Mutations in a nanobody designed against FliW

The site on the flagellar assembly factor FliW, from a Planctomycetota bacterium, poses a mixed chemical problem. Aromatic and aliphatic side chains lie along strands and loops beside charged residues, so a binder must cover nonpolar surface while satisfying the polar groups it buries. All structures and outcomes here are computed, and none has experimental confirmation.

Target sequence: MLSNIDTSAGAAVVDTVTVDTLICGPIEVPEDRIITFETPLLGFPDHEQFVIYQTKPGPLFWLQSITDKDVAFAVLMPFQVGMDPDYDINAEDLELLGVDDLQEVSVYTMVTLDGDPQNTTTNLRAPILVGRSRAVQVVYDNDALELRYPLARLAQMDAPRK

Starting nanobody: QVQLQESGGGLVQAGGSLRLSCAASGSISSAVAVGWYRQAPGKQRELVAHSSSGGSTYYADSVKGRFTISRDNAKNTVYLQMNSLKPEDTAVYYCNAIYSGPNGLLYPYWGQGTQVTVSS

The two are predicted to dock like this:
Amino acid sequence: MLSNIDTSAGAAVVDTVTVDTLICGPIEVPEDRIITFETPLLGFPDHEQFVIYQTKPGPLFWLQSITDKDVAFAVLMPFQVGMDPDYDINAEDLELLGVDDLQEVSVYTMVTLDGDPQNTTTNLRAPILVGRSRAVQVVYDNDALELRYPLARLAQMDAPRK
Amino acid sequence: QVQLQESGGGLVQAGGSLRLSCAASGSISSAVAVGWYRQAPGKQRELVAHSSSGGSTYYADSVKGRFTISRDNAKNTVYLQMNSLKPEDTAVYYCNAIYSGPNGLLYPYWGQGTQVTVSS
């Protein structure tokens, strides 16, 4: 089912967990692919553990609670689609994530999808930072970071160049 | 608020075919994913097929090659074509649609179900 998870090689040693997902139903996930939020995701204080997975190659991912199949989110990697938000990721963030530098941090932003791509937006102001198996959500007080950045704007600009 | 209503279920002989339909009160083209689940007596509800807005499809191994999910966005309808039916396919079939909400949260909607009974 999932393009980025292969549990077949682990038949002799069981180190996977079954996660019920909204998009794909049950999936087998290696335990080391589970991420733990060091502070709760905003609005979801009882959900600390998630998996991030894709159903096809590209910047769109699903953020799925391990403990509640009905808690799931669409997210994207803004830098993978040519956005360049200026995040002030500081030493305290790196410490929470258990990593030493920015090269070890992956950034995701929440996506509100629509059947018409012209209406798809992402929240650049409250990114999710992921380092190895830890995550935090940071809410920036910066008006340049749009709450509803339209993805259609990228297509109109023909992606960054030169 | 989206309402889903299944139709096309019934009694069919093994080896036969059925086409299930799921009419939506809202836009299917806005759904992140649509799918069909089934629940046999005494078993948990299982995913049979799904189709994402990006065009990806999934089929459970037990139905792969026999069942086909499709949609007609103009008619706001999702279909499940079921061929080479087996008694093991006997179940209540549920239509499902998943929409994106505020701050990325995903919301599932379910139909009421339609009975499919495959006799030997």

Numbering is sequential along each chain and follows no antibody scheme. Each round introduces two mutations into the parent, the best design up to that point.

Round 1. S56T replaces a CDR2 serine that grazes target Thr55. L106M replaces a CDR3 leucine that packs against target Leu22, Ile23, Trp62, Ala72 and Phe73 and shares a backbone hydrogen bond with Ala72. The binder ends up with much worse predicted binding, and the parent stays. No reliable pose emerges. Flexible methionine may fill the leucine's hydrophobic site poorly, although the two mutations cannot be separated.

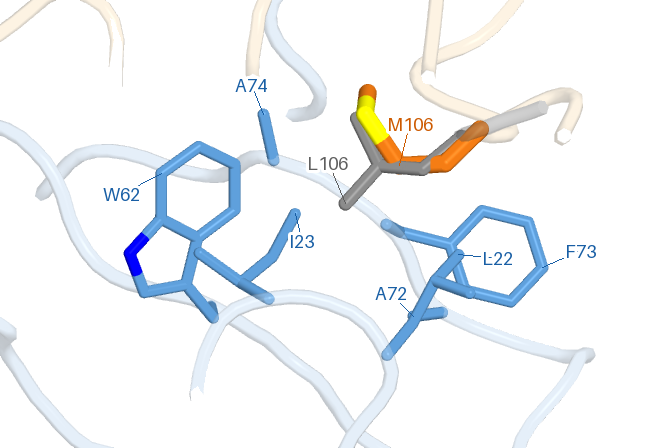
L106M beside target Leu22, Ile23, Trp62 and Phe73, with the old side chain gray, the new one orange and target residues blue. Each close-up shows one of several predicted models, with close polar atoms joined by dashes; the text counts only contacts that most of the models share.

Round 2. L105M and P108S alter CDR3, where Leu105 rests on target Phe44 and Phe73, and Pro108 on target Leu22. In the model, the pair appears to impair binding severely and is dropped. The binder's placement is uncertain, but greater loop flexibility and a hydroxyl beside a nonpolar residue are possible costs.

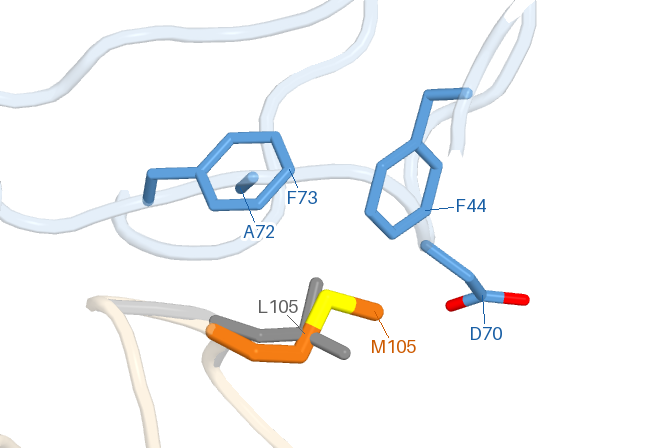
L105M near target Phe44 and Phe73.

Round 3. S30G removes a CDR1 side chain that brushes target Gly115, and G101A changes a CDR3 glycine whose backbone hydrogen-bonds to target Thr112. The pair is a predicted loss for binding and is not kept. The pose shifts, binder Pro102 takes over the bond to Thr112, and binder Gly104 loses its backbone bond with target Ala74. Losing that strand contact may explain the decline.

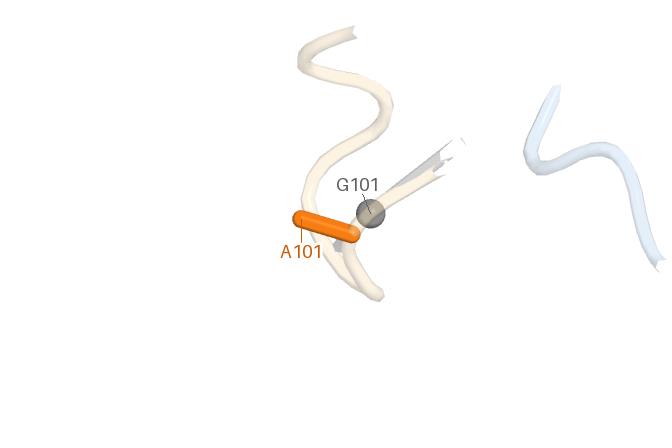
G101A, with no target residue close enough to be drawn.

Round 4. G54W enlarges a CDR2 residue at the fringe of target Lys56. S100D replaces a CDR3 serine that packs against target Leu113 and hydrogen-bonds to its backbone. The calculations indicate that the pair strongly disfavors complex formation, so the parent stands. No dependable pose results. Tryptophan may be too bulky, or aspartate may be repelled by the backbone carbonyls of the target loop.

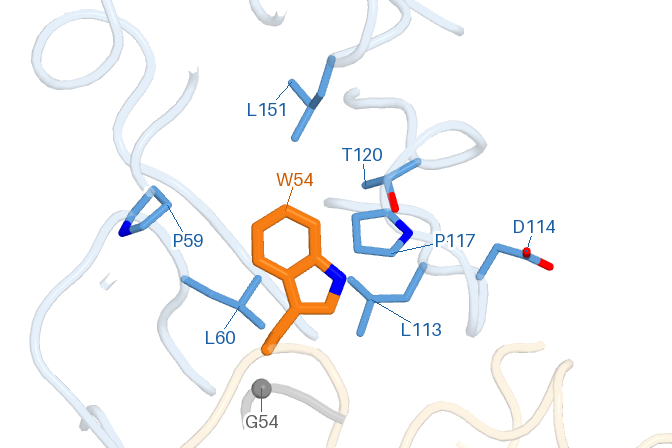
G54W near target Leu60, Leu113, Asp114 and Pro117.

Round 5. G101S changes the glycine bonded to target Thr112, and L106V shortens the leucine lying between target Leu22, Trp62 and Phe73. The expected effect is much weaker binding, and neither mutation is retained. The complex cannot be placed with confidence. Valine may reach too little of the hydrophobic site, and its branching close to the backbone could also distort the loop.

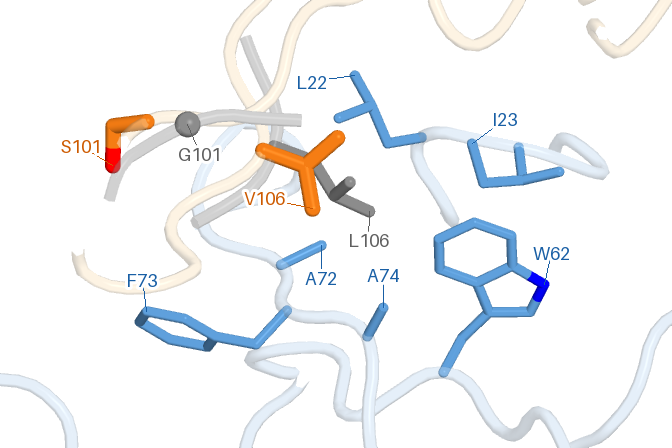
L106V and G101S, with target Leu22, Ile23, Trp62 and Phe73.

Round 6. S100G removes the serine's packing and hydrogen-bonding side chain beside target Leu113, while L105F replaces the leucine on target Phe44 and Phe73. The pair pushes predicted binding upward and enters the parent. Phe105 keeps both aromatic partners and also reaches target Val71. Gly100 only skims Leu113, and binder Gly101 loses its bond to target Thr112. Broader packing by the ring or a more relaxed loop may outweigh the lost hydrogen bonds.

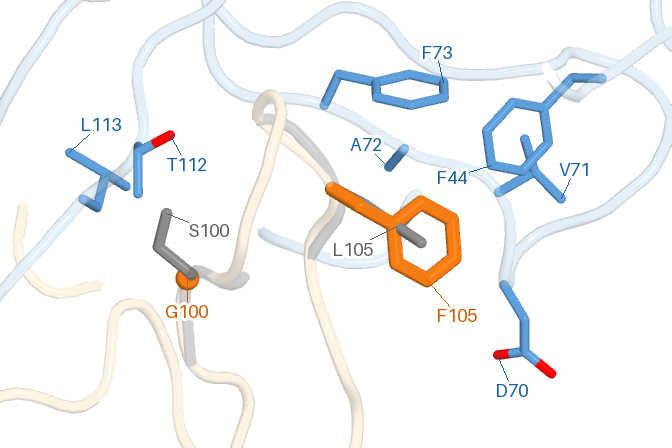
L105F and S100G, with target Phe44, Val71, Phe73 and Leu113.

Round 7. G101Q and G104F add side chains to two CDR3 glycines, the first now just touching target Thr112 and the second backbone-bonded to target Ala74. Predicted binding ends up far worse, and the parent is unchanged. There is no trustworthy pose. A phenyl ring at 104 may not fit where the loop runs so close to the target strand.

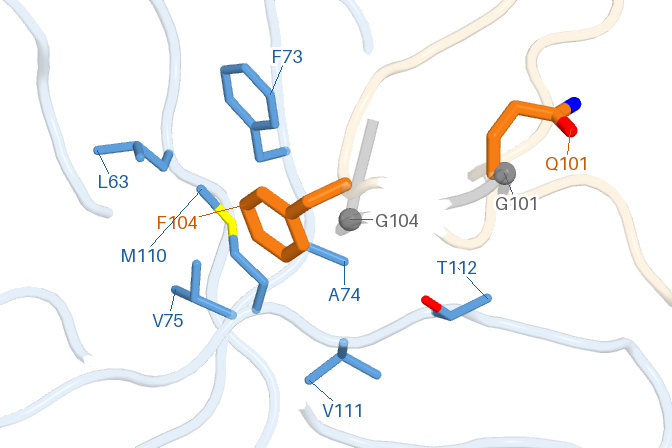
G104F and G101Q laid onto the parent's pose, near target Phe73, Ala74, Met110 and Thr112.

Round 8. A33L lengthens a CDR1 residue on target Ile23, and P108A removes the proline ring on target Leu22. The pair appears to enhance modeled binding and is carried forward. Both new residues keep those partners. Binder Tyr37 gains a hydrogen bond to the Ile23 backbone, and binder Gln44 packs on target Pro26. Binder Val32 trades target Trp62 for Asp114, while binder Leu106 leaves Ile23. The mutations may let the framework settle against this target loop.

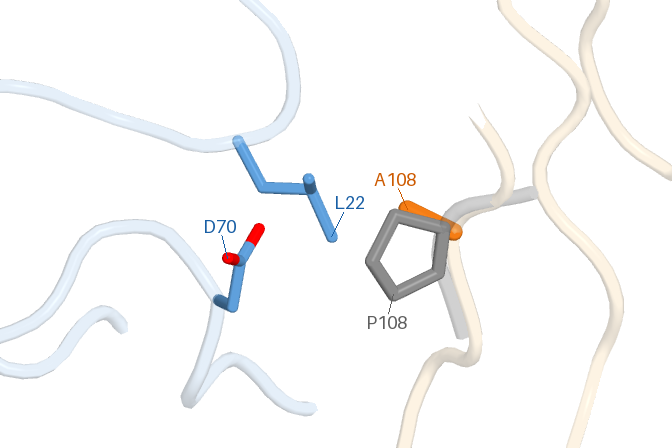
P108A near target Leu22 and Asp70.

Round 9. L33H puts a polar ring in place of the leucine on target Ile23, and F105A removes the ring on target Phe44 and Phe73. This is a large predicted loss for binding, and the parent is kept. His33 finds no stable partner, Ala105 retains only Phe73, and binder Tyr37 loses a bond to the backbone of target Leu22. Reduced hydrophobic cover at both positions is the likely cause.

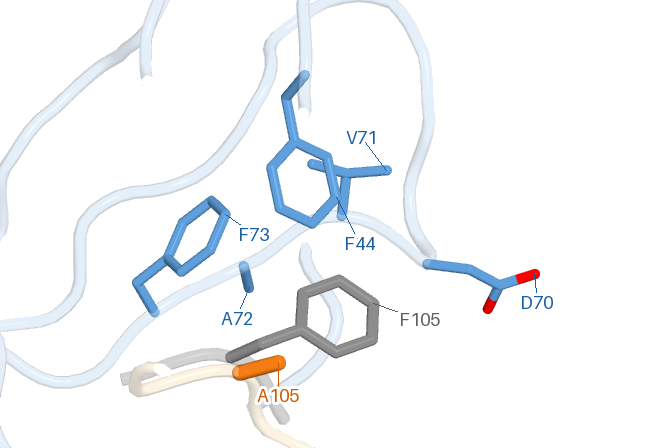
F105A near target Phe44, Val71 and Phe73.

Round 10. A31S in CDR1 and G101T in CDR3 alter residues that lightly touch target Gly115 and Thr112, respectively. The calculations indicate that the pair is roughly neutral toward complex formation, and it is not adopted. Both contacts remain marginal. Binder Ser53 and Pro102 gain hydrogen bonds to target Asp114 and Thr112, perhaps offsetting the loss of the bond from binder Tyr37 to target Leu22. Position 101 can evidently accept a side chain.

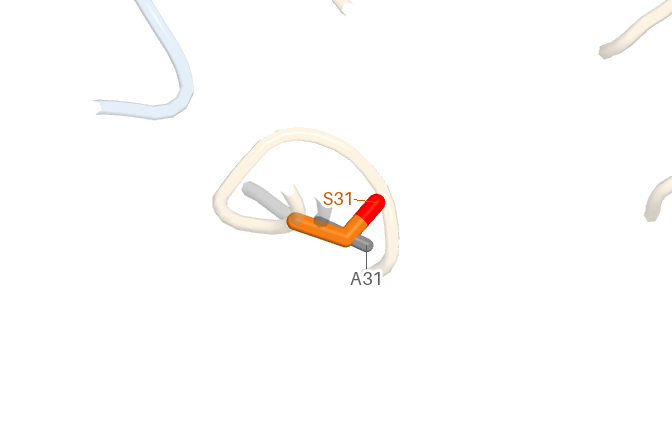
A31S, with no target residue near enough to be shown.

Round 11. G101A adds a methyl group near target Thr112, and F105P replaces the ring on target Phe44 and Phe73. Binding is expected to get weaker, so the parent remains. Pro105 still meets both phenylalanines, but the backbone bond between binder Gly104 and target Ala74 disappears. Proline may constrain the loop, although the same bond is lost in round 3, which also includes G101A.

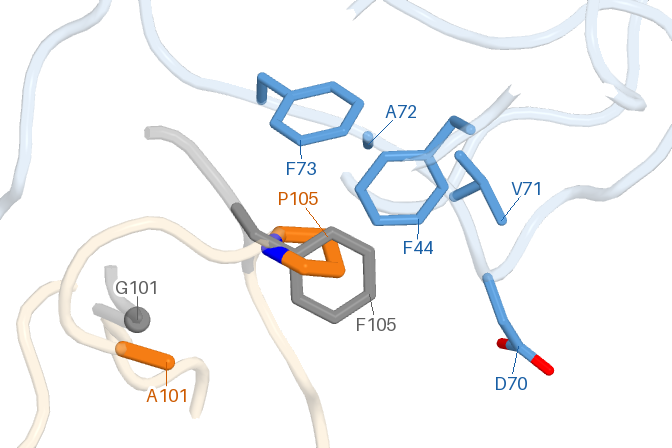
F105P and G101A, with target Phe44, Val71 and Phe73.

Round 12. G100M extends the glycine that skims target Leu113, and F105E puts an acid in place of the ring on target Phe44 and Phe73. The pair leaves predicted binding about level and is set aside. In a shifted pose, Met100 packs on target Thr112 and Leu113, and Glu105 still lies against both phenylalanines. Binder Leu33 loses target Ile23, while binder His50 gains target Lys56. Glutamate's methylene groups may supply some nonpolar contact, with methionine making up the difference.

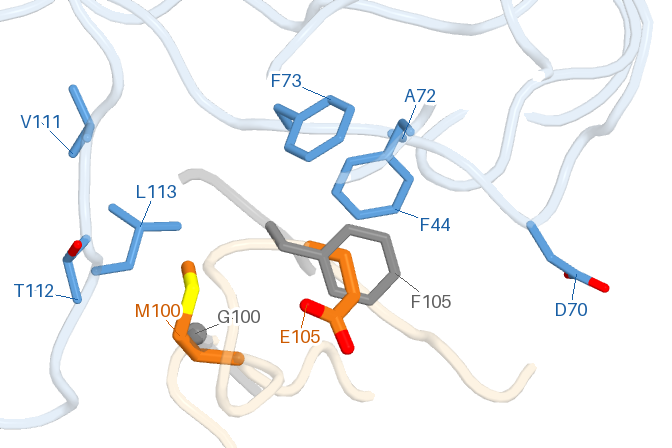
F105E and G100M, with target Phe44, Phe73, Thr112 and Leu113.

Round 13. S56D changes a CDR2 serine that now grazes target Lys56, and Y107R replaces a CDR3 tyrosine with no persistent target contact. The binder ends up with better predicted binding, and both mutations join the parent. Asp56 forms a salt bridge with the lysine, while Arg107 has no lasting partner. The charge pair is the more evident explanation, though an indirect contribution from arginine cannot be excluded.

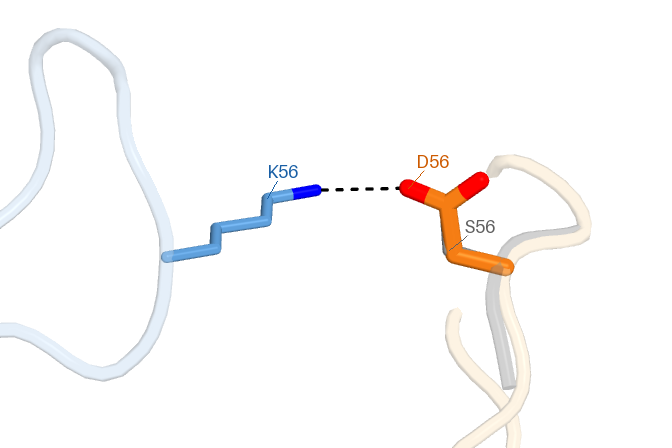
S56D beside target Lys56.

Round 14. G101R and G104L replace the glycine near target Thr112 and the glycine backbone-bonded to target Ala74. The pair appears to impair modeled binding greatly and is discarded. Arg101 remains peripheral, and Leu104 loses steady contact with the target. Binder Phe105 picks up target Asp70 and Val71, but binder Arg45 loses a salt bridge with target Asp20. A side chain at 104 may pry the loop from the strand and disturb the framework contacts.

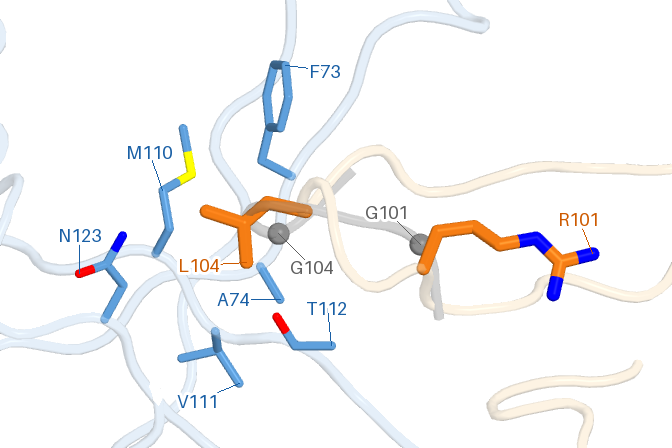
G104L and G101R near target Phe73, Ala74, Met110 and Thr112.

Round 15. I98Y enlarges a CDR3 isoleucine resting on target Leu22, and G104K replaces the glycine paired with target Ala74. The combination is a major predicted loss for binding, and the parent holds. No credible pose is found. Crowding at 104 would agree with rounds 7 and 14, although tyrosine may also fit poorly.

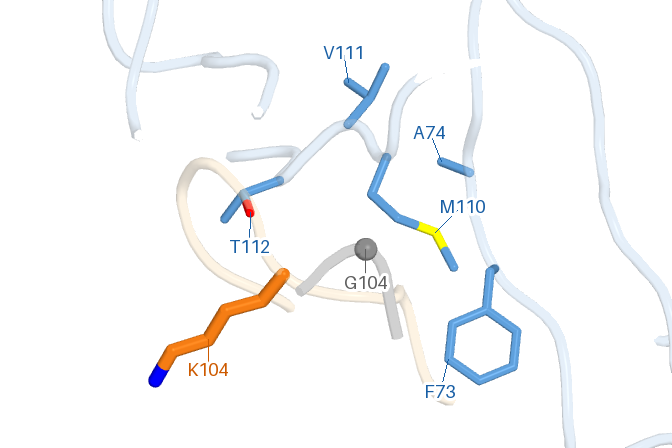
G104K laid onto the parent's pose, near target Phe73, Ala74 and Met110.

Round 16. F105T shrinks the residue on target Phe44 and Phe73, and L106Y replaces the leucine on target Leu22, Trp62, Ala72 and Phe73. The calculations indicate that the pair heavily disfavors complex formation, and it goes no further. The pose moves, though Thr105 keeps both partners. Tyr106 hydrogen-bonds to the backbone of target Val111 and Leu113 but gives up Leu22 and the backbone bond with Ala72. The longer side chain seems to find new bonds at the cost of the original fit.

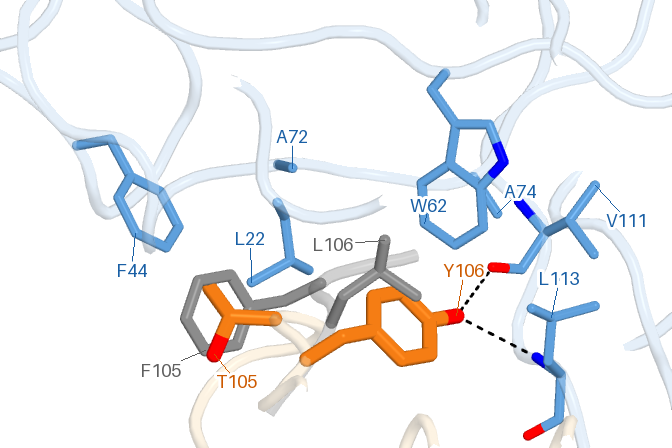
L106Y and F105T, with target Leu22, Phe44, Trp62, Val111 and Leu113.

Round 17. N103W enlarges a CDR3 asparagine that brushes target Phe73, Met110 and Thr112, and L106R replaces the leucine packed among target Leu22, Trp62, Ala72 and Phe73. Binding is expected to become far weaker, and the parent is retained. The pose is unresolved. Burying a charge in this hydrophobic site is probably costly, and tryptophan may add crowding.

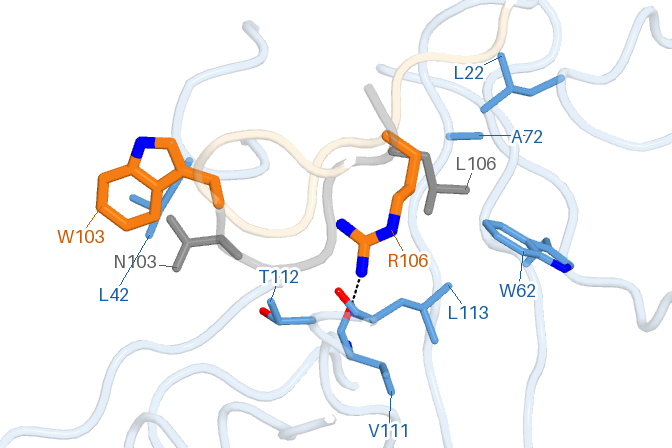
L106R and N103W, with target Leu22, Trp62, Ala72 and Leu113.

The best design overall comes from round 13 and carries A33L, S56D, S100G, L105F, Y107R and P108A. Its interface is modeled with confidence, and its predicted binding is far better than that of the starting nanobody.

Final nanobody: QVQLQESGGGLVQAGGSLRLSCAASGSISSAVLVGWYRQAPGKQRELVAHSSSGGDTYYADSVKGRFTISRDNAKNTVYLQMNSLKPEDTAVYYCNAIYGGPNGFLRAYWGQGTQVTVSS

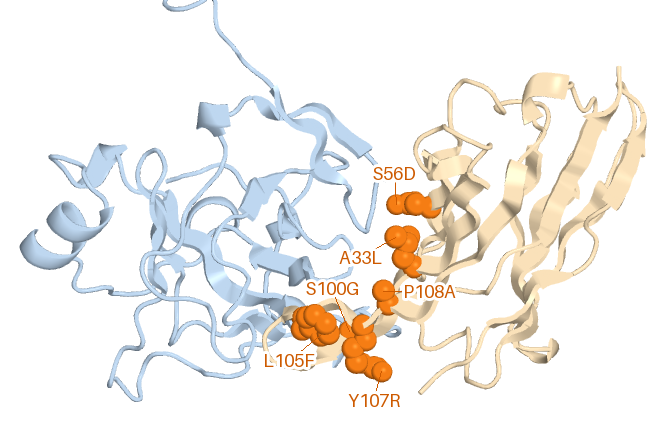
The whole final complex, with the target pale blue, the binder pale orange and the side chains that differ from the start as orange spheres.

The predictions favor a CDR3 that lies close along the target strand, with backbone hydrogen bonds from binder Gly104 to target Ala74 and from binder Leu106 to target Ala72. Glycine suits 104, and leucine suits the hydrophobic site that 106 occupies among target Leu22, Trp62 and Phe73. Every variant replacing either fares much worse, though each also carries a second mutation. Position 105 favors a sizable side chain over target Phe44 and Phe73, with phenylalanine in the best design and glutamate tolerated alongside Met100. Binder positions 100 and 101 allow some variation.

Around this core, the predictions favor nonpolar residues at binder positions 33, 98 and 108 against target Leu22 and Ile23, and an acid at 56 facing target Lys56. The framework also contributes, with binder Tyr37 bonded to the backbone of target Leu22 and Ile23, Arg45 paired with target Asp20, and Trp110 bonded to target Asp70. The changes to avoid are bulk at 104, altered shape or charge at 106, and a simultaneous loss of hydrophobic cover at 33 and 105.